The target is the Obg domain of the GTPase Obg from Chloroflexus aurantiacus.

Target sequence: TDFFDQATIVVRAGNGGNGAATFRREKYVPRGGPNGGDGGRGGHVYLIADPEYNTLLHFRYQRKFVAENGGHGGKNAMHGRNGTDVYVPVPPGTVVRATIDGVTYSVDLARPGQRLLAARGGRGGLGNIHFATSTRQAPRLAELGEPGQELTLELELKML

Starting minibinder sequence: MSEIEKNIEKEVSKLEGITAEEIMRMLKPEIEEVESSKKSKSREFVLEFNGKTVYIELKKIVN

Predicted starting complex, target first:
């Protein structure tokens, strides 16, 4: 009779940072031109097949993995920092399943070193420097960062 | 009129002193970009308009 080693985990990628809606400050100018920079992307969550792992027992102690949010944009076109990615190790031969809106997706991480982008970090929002036009030269407009993905994953280690 | 533009009209109609036409004109390139997407896409913006802060989501759902 075959053994199955199984675990349920939650992965949450980071949100993108917001773009900034800032303006240069100059003496005797009521409001300078736009200088708001972009937000950074949120960190991704990857699964990686790591041959140093041969069970899923480490998931008894940690079942939620959260990547860092991207930093917000700043004045002087300051780009927010990208969030740090998270790598979650599993044994080679682990099958990863997610059910989204009733549809089950499945990936076999069979080879050592194989990676899966399990949760995508959110895109950083654009700062106001991107929205200037000939008729909108100092826009009070910025884009918010995109939320990162969050998924519940079912992990199953195959046995020969 | 697109579903995005209909949603803007609905949301902006709740606000005093701001017209949907003004918001749609301000965000026209961004509306067109989201509408042209072949995949579901969402972008959210913050605007300051007549001393008010307005949040607008441009969202397309592709089944």
């Amino acid at each position: 009779t075959d053994f199955f080693d199984q675990a349920t985990i939650v992965v949450r990628a980071g949100n993108g940072g917001n773009g900034a809606a800032t303006f240069r400050r100059e003496k005797y100018v009521p409001r300078g031109g736009p200088n708001g920079g972009d937000g950074g992307r949120g960190g991704h969550v990857y699964l990686i097949a790591d041959p140093e792992y041969n069970t899923l027992l480490h998931f008894r102690y940690q079942r939620k993995f959260v990547a860092e949010n991207g930093g917000h944009g700043g004045k002087n076109a300051m780009h927010g920092r990208n969030g740090t990615d998270v790598y979650v190790p599993v044994p080679p031969g682990t099958v990863v399943r997610a059910t989204i809106d009733g549809v089950t997706y499945s990936v076999d991480l069979a080879r050592p070193g194989q990676r899966l982008l399990a949760a995508r970090g959110g895109r950083g929002g654009l700062g106001n420097i991107h929205f200037a036009t000939s008729t909108r030269q100092a826009p009070r407009l910025a884009e918010l960062g995109e939320p990162g993905q969050e998924l519940t994953l079912e992990l199953e280690l195959k046995m020969l | 009129m697109s579903e995005i533009e209909k949603n803007i009209e609905k949301e902006v109609s709740k606000l005093e002193g701001i017209t949907a036409e003004e918001i749609m004109r301000m965000l026209k390139p961004e509306i067109e970009e989201v509408e042209s997407s072949k995949k579901s896409k969402s972008r959210e913006f913050v605007l300051e308009f007549n001393g008010k802060t307005v949040y607008i989501e441009l969202k397309k759902i592709v089944n």

No experiment stands behind the structures or binding outcomes described here; all are computed predictions.

## Variant 1

If p.Glu44Arg/p.Asn50Lys is introduced into the binder, predicted binding improves greatly. Position 44, in the binder's first strand, keeps its backbone hydrogen bond and packing with target Leu144, and the arginine adds a hydrogen bond to the backbone of target Gly145. That bond plausibly helps, since loop position 50 has no steady target contact before or after, but neither substitution is tested alone. Although binder Glu48 loses its salt bridge to target Arg140, this becomes the working design.

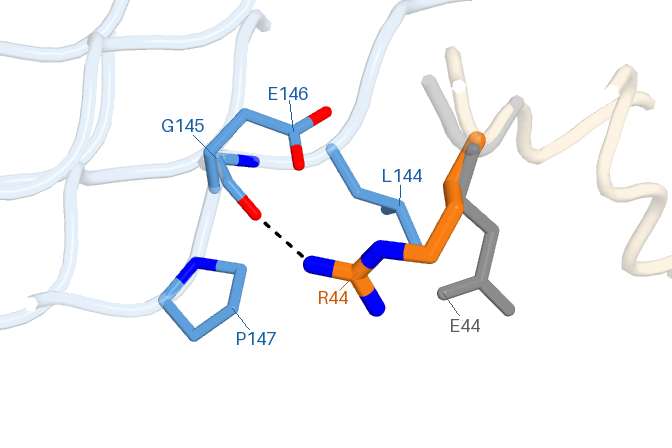
The p.Glu44Arg site, with the old side chain gray, the new one orange, and target Leu144, Gly145, Glu146 and Pro147 blue. Dashes in these pictures mark polar contacts in a single prediction; the discussion ignores those that don't recur across predictions.

## Variant 2

The p.Ile8Val/p.Glu30Gln variant looks like a step backward in the prediction. In the binder's second helix, neutral Gln30 still rests against target Phe131 but cannot keep glutamate's salt bridge to target Arg136. Binder Met26 also loses its backbone hydrogen bond to that arginine, while Leu27 gains contact with target Leu141. Position 8, in the first helix, stays off the interface.

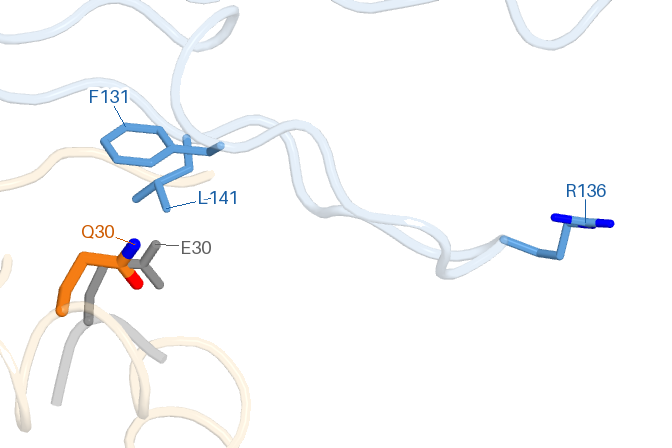
The p.Glu30Gln site with target Phe131, Arg136 and Leu141.

## Variant 3

Predicted affinity after p.Glu30Gln/p.Ser40Asp is reduced. Binder Gln30 and Leu27 gain contact with target Leu141, and loop residue Asp40 grazes target Arg123. Both links to target Arg136 disappear again, and the added packing apparently does not compensate.

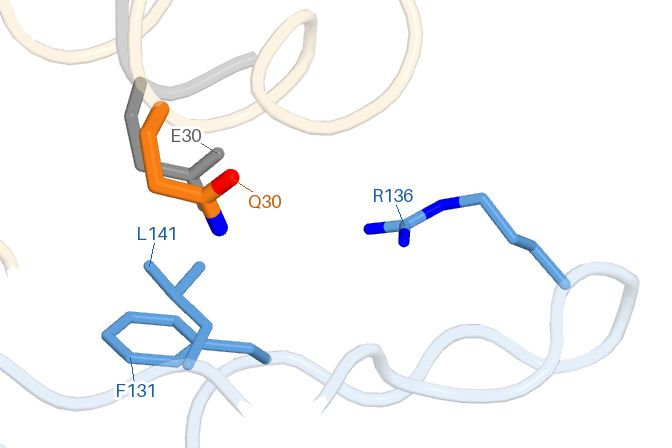
Target Phe131, Arg136 and Leu141 around p.Glu30Gln.

## Variant 4

With p.Arg43Phe/p.Phe45Leu, binding is expected to weaken sharply. The binder's first strand loses the salt bridge from Arg43 to target Glu143. In an altered pose, Phe43 takes over Phe45's contacts with target Phe131, Leu141 and Glu143, while the smaller Leu45 reaches only Leu141. Relocating the aromatic ring may not make up for the lost charge pair.

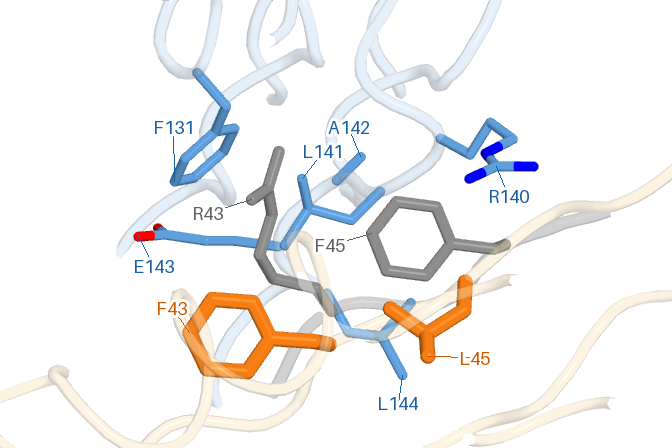
The p.Arg43Phe/p.Phe45Leu sites near target Phe131, Leu141 and Glu143, with the old binder laid onto the new pose.

## Variant 5

The p.Ser2Thr/p.Glu30Gln variant looks like an improvement in the model. Binder Gln30 leaves target Phe131 and Arg136 for Leu126. Binder Met26 trades its bond to target Arg136 for packing against Thr133 and Pro139. Binder Ile18 also reaches that proline, though Val46 loses packing with target Ala142.

Because Gln30 also appears in two weaker variants, the gain may reflect this wider rearrangement. Position 2 makes no steady target contact, leaving its role unexplained. Both substitutions enter the working design.

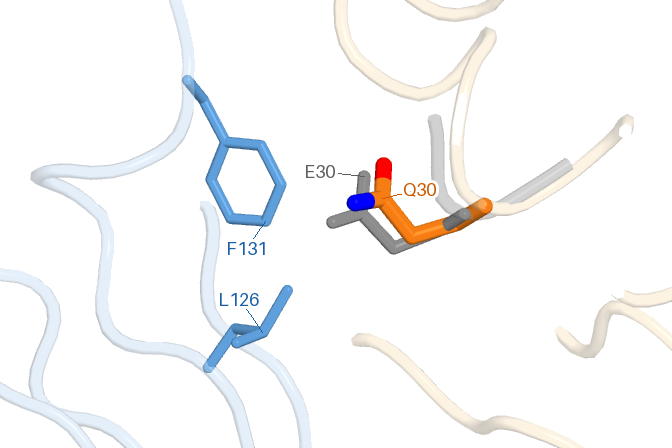
The p.Glu30Gln site near target Leu126 and Phe131, with the old binder laid onto the new pose.

## Variant 6

Computed affinity after p.Arg43Gly/p.Arg44Tyr/p.Leu47Phe is greatly reduced. The binder cannot be placed reliably, so its new contacts are unknown. Losing the arginines that bond to target Glu143 and Gly145 could matter, as could putting flexible glycine in a strand.

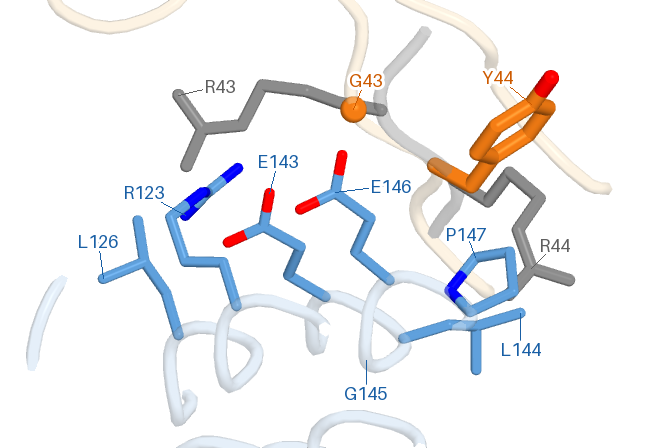
The p.Arg43Gly/p.Arg44Tyr sites with target Arg123, Glu143, Leu144 and Gly145.

## Variant 7

If the binder takes p.Leu27Ile/p.Ile56Val, predicted binding falls steeply. Helix position 27 keeps target Leu141 but loses Phe131, and binder Ile18 and Met26 both leave target Pro139, despite packing regained by Gln30 and Val46. Isoleucine branches closer to the backbone than leucine and may seat the helix differently. Position 56, in the second strand, stays off the interface.

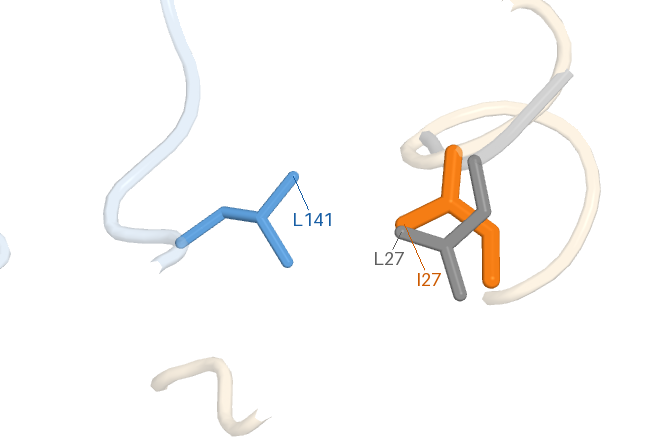
The p.Leu27Ile site near target Leu141, with the old binder laid onto the new pose.

## Variant 8

The p.Lys41Pro/p.Arg43Ala variant looks like a large predicted setback, and no trustworthy pose emerges. Alanine cannot form the salt bridge to target Glu143. Binder Lys41 has no steady target contact to lose, but proline lacks a backbone amide hydrogen and may disturb the strand.

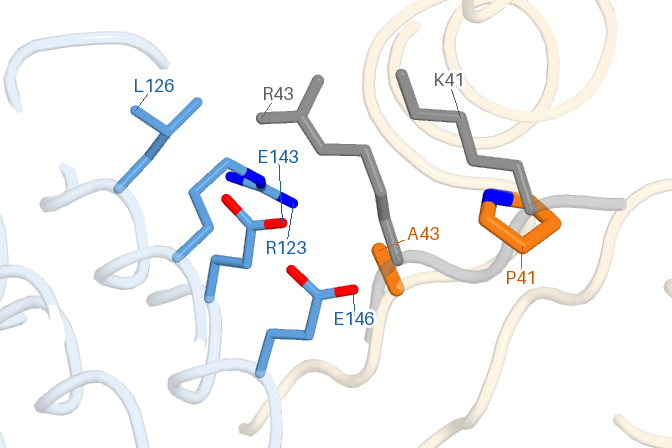
The p.Lys41Pro/p.Arg43Ala sites with target Arg123, Leu126, Glu143 and Glu146.

## Variant 9

Modelled affinity after p.Arg43Trp/p.Glu48Tyr is much lower. Binder Trp43 lies against target Arg123, removing a close approach of positive charges but also the salt bridge to target Glu143. Further along the strand, Tyr48 retains the contacts with target Arg140 and adds Ala21. Aromatic packing seems a poor exchange for these charged side chains.

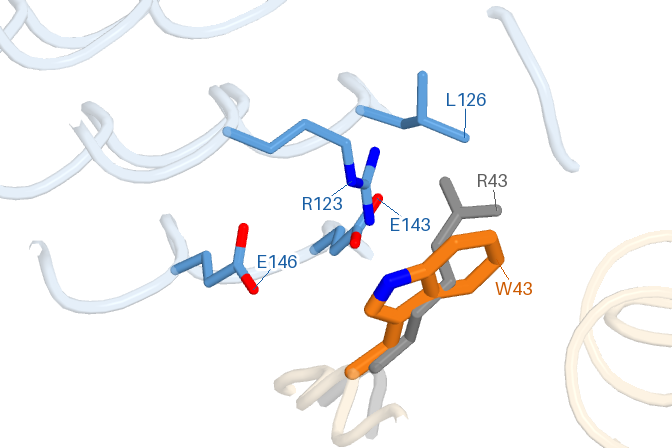
The p.Arg43Trp site with target Arg123, Leu126 and Glu143.

## Variant 10

With p.Ile8Val/p.Ser40Asp/p.Lys41Ile, binding is predicted to improve. None of these positions touches the target steadily before or after. Binder Met26 gains packing against target Phe131, which suggests an indirect effect, but the contacts do not reveal its cause. All three substitutions join the working design.

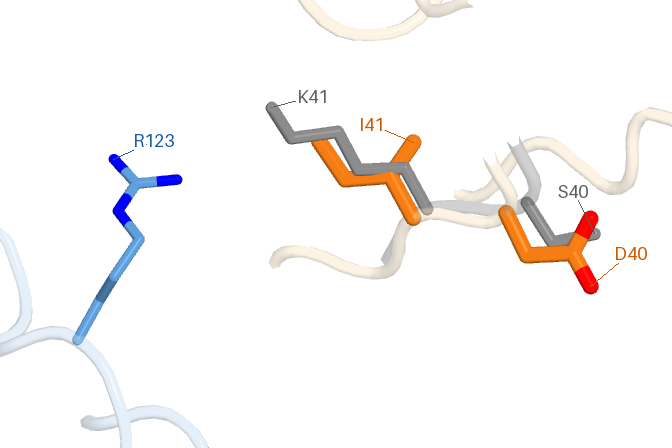
The p.Ser40Asp/p.Lys41Ile sites with target Arg123.

## Variant 11

The p.Leu47Trp/p.Glu48Gln variant looks much weaker in the model. Binder Leu47 touches both target Pro139 and Leu141, whereas tryptophan keeps only Leu141. Binder Ile18 and Met26 lose packing too, perhaps displaced by the large ring. Gln48 preserves the backbone bond to target Arg140 but lacks the salt bridge that Glu48 makes in the current working design.

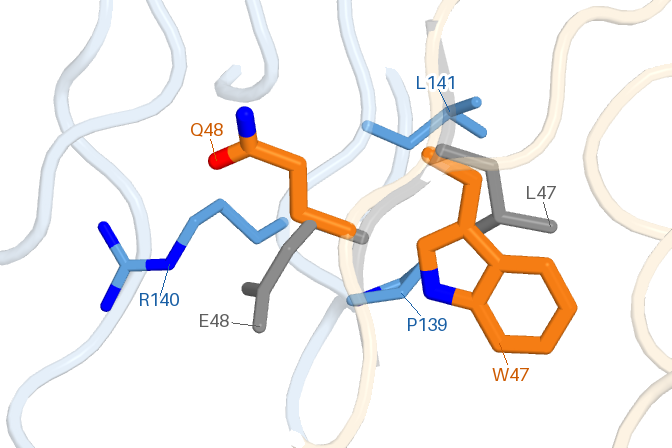
The p.Leu47Trp/p.Glu48Gln sites with target Pro139, Arg140 and Leu141.

## Variant 12

Predicted affinity after p.Glu22Met/p.Arg43Trp/p.Leu47Glu drops sharply. Without a dependable pose, only the old contacts offer clues. The substitutions remove side chains that hydrogen-bond to target Thr135, pair with Glu143, and cover Pro139 and Leu141, respectively. Any of these losses could contribute.

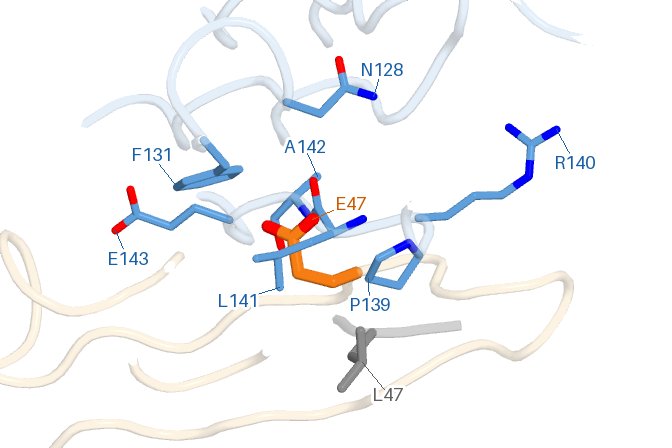
The p.Leu47Glu site near target Pro139 and Leu141, with the variant laid onto the earlier design's pose.

## Variant 13

If p.Arg43Met/p.Phe49Tyr is introduced, binding is expected to weaken greatly. Binder Met43 is long but uncharged, and only brushes target Leu126 and Glu143. In the same strand, Tyr49 loses phenylalanine's packing against target Gln137 and Pro139, possibly because its added hydroxyl is poorly accommodated.

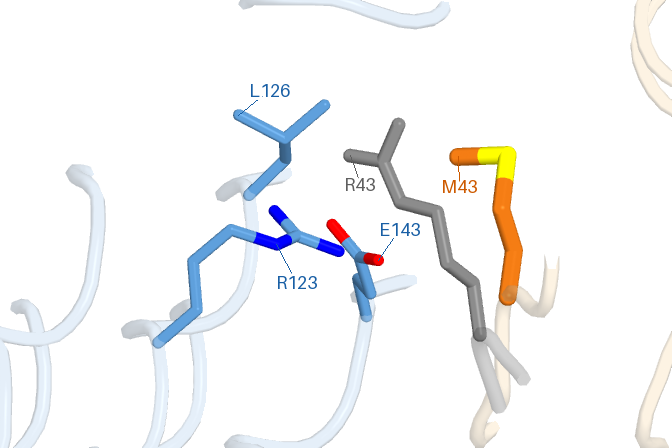
The p.Arg43Met site with target Arg123, Leu126 and Glu143.

## Variant 14

The p.Met26Ile/p.Gln30Ala variant looks like a step backward in predicted binding. On the binder's second helix, flexible Met26 spans target Phe131, Pro139 and Leu141, while isoleucine reaches only Phe131. The short Ala30 loses target Leu126. A new salt bridge from binder Glu33 to target Arg123 apparently cannot offset the thinner packing.

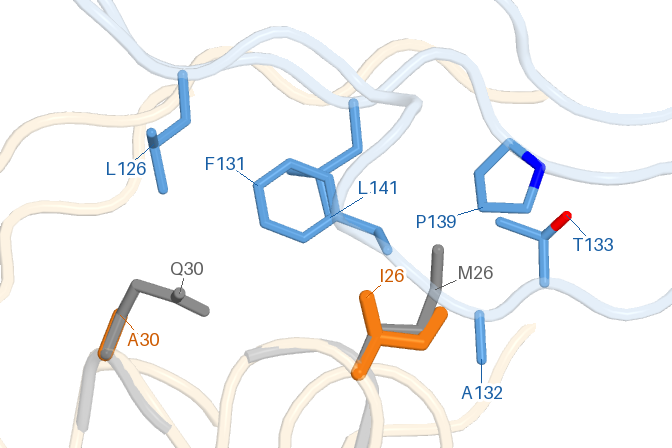
The p.Met26Ile/p.Gln30Ala sites with target Leu126, Phe131, Pro139 and Leu141.

## Variant 15

Computed affinity after p.Arg43Ser/p.Glu48Lys is far lower, and the binder's placement is uncertain. Serine cannot replace the salt bridge to target Glu143, and lysine would bring a positive charge toward target Arg140. Poorer charge matching along the strand is a likely explanation.

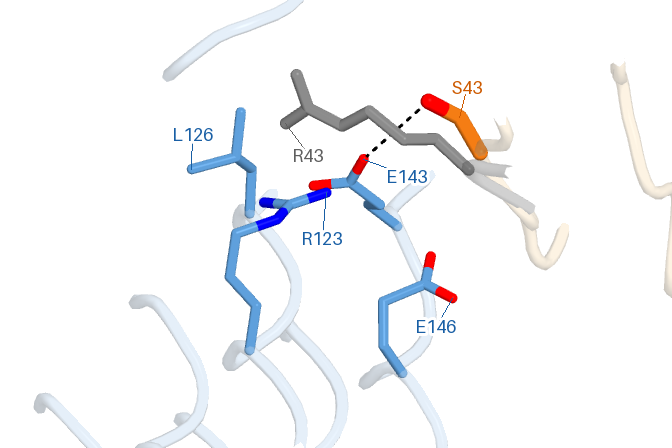
The p.Arg43Ser site with target Arg123, Leu126 and Glu143.

## Variant 16

With p.Met26Leu/p.Gln30Asp, modelled binding weakens severely. Both helix residues now engage target Arg136, Leu26 through a backbone hydrogen bond and Asp30 through a salt bridge. Their former packing disappears, along with that of binder Ile18 and Leu27. The polar links seem not to repay the lost coverage of target Leu126, Phe131, Pro139 and Leu141.

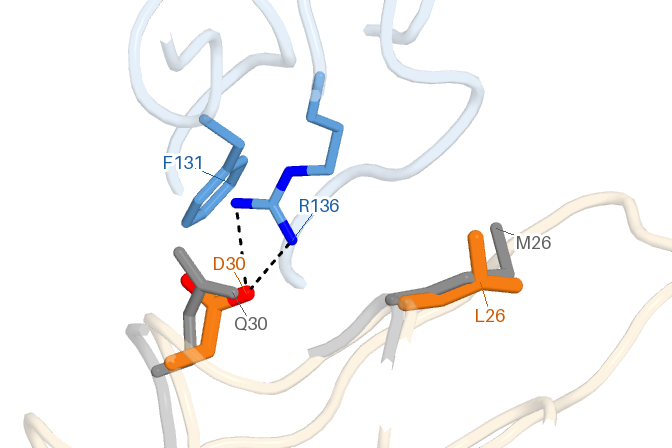
The p.Met26Leu/p.Gln30Asp sites near target Phe131 and Arg136, with the old binder laid onto the new pose.

## Variant 17

The p.Val46Ser/p.Leu47Glu variant looks like a major loss in the prediction. Binder Ser46 keeps its backbone bond to target Ala142 but loses valine's packing against Ala142 and Leu144. Binder Glu47 hydrogen-bonds to the backbone of target Leu141 but leaves Pro139, and binder Glu48 loses its backbone bond to target Arg140. Polar side chains probably suit this nonpolar stretch poorly, despite new contacts elsewhere with target Arg136.

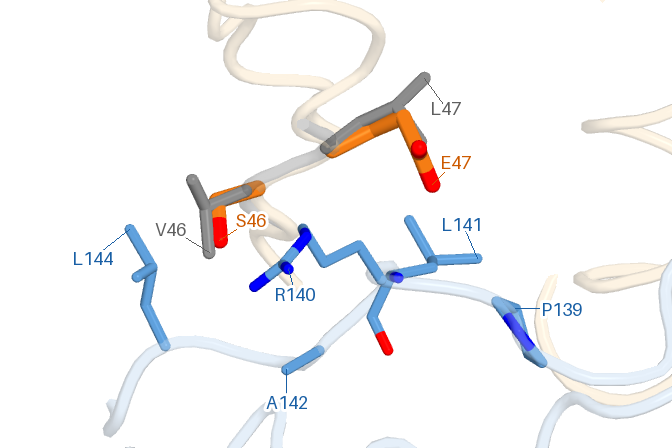
The p.Val46Ser/p.Leu47Glu sites with target Pro139, Arg140, Leu141, Ala142 and Leu144.

## Variant 18

Predicted affinity after p.Glu22Tyr/p.Val46Met is about unchanged. On the binder's second helix, Tyr22 keeps a hydrogen bond to target Thr135, adds one to Thr133 and touches Pro139. Binder Met46 retains the backbone bond to target Ala142 but loses valine's packing. Gains and losses may cancel, and the working design stays as it is.

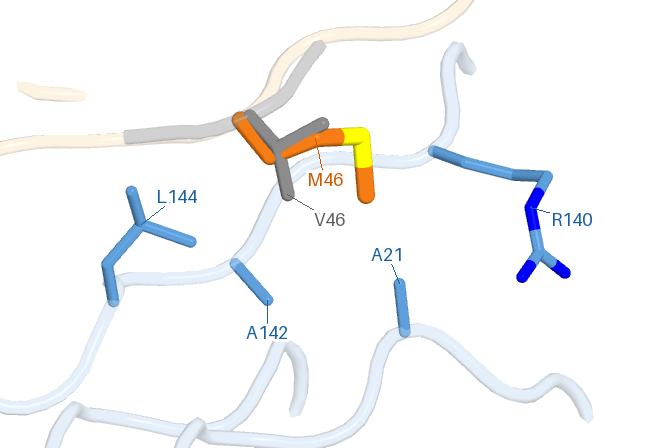
The p.Val46Met site with target Ala21, Arg140, Ala142 and Leu144.

## The resulting design

The best design is variant 10, predicted to bind far better than the starting minibinder. It carries p.Ser2Thr/p.Ile8Val/p.Glu30Gln/p.Ser40Asp/p.Lys41Ile/p.Glu44Arg/p.Asn50Lys.

Final sequence: MTEIEKNVEKEVSKLEGITAEEIMRMLKPQIEEVESSKKDISRRFVLEFKGKTVYIELKKIVN

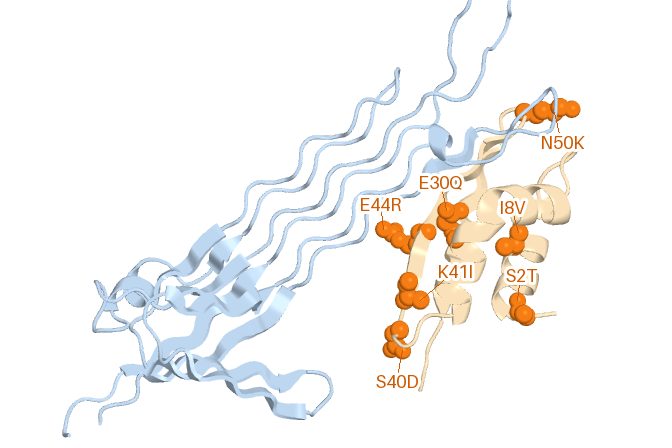
The final complex, with the target pale blue, the binder pale orange, and side chains that differ from the start as orange spheres.

## What this target wants

The predictions favor a binder strand whose positions 44, 46 and 48 pair backbone to backbone with target Leu144, Ala142 and Arg140. Its preferred charged residues are Arg43 for target Glu143, Arg44 for the backbone of target Gly145, and Glu48 for target Arg140. Nonpolar Phe45, Val46, Leu47 and Phe49 supply the strand's packing, with binder Tyr55 also covering target Leu144.

They also favor hydrophobic cover for target Phe131, Pro139 and Leu141, shared among binder Ile18, flexible Met26 and Leu27. Nearby, binder Gln30 meets target Leu126, and position 22 offers a hydrogen bond to target Thr135.

The predictions discourage replacing Arg43, putting aromatic or acidic residues at position 47, removing the negative charge at 48, or trading helix packing for polar links to target Arg136. Every variant combines substitutions, so these preferences for individual positions remain inferences.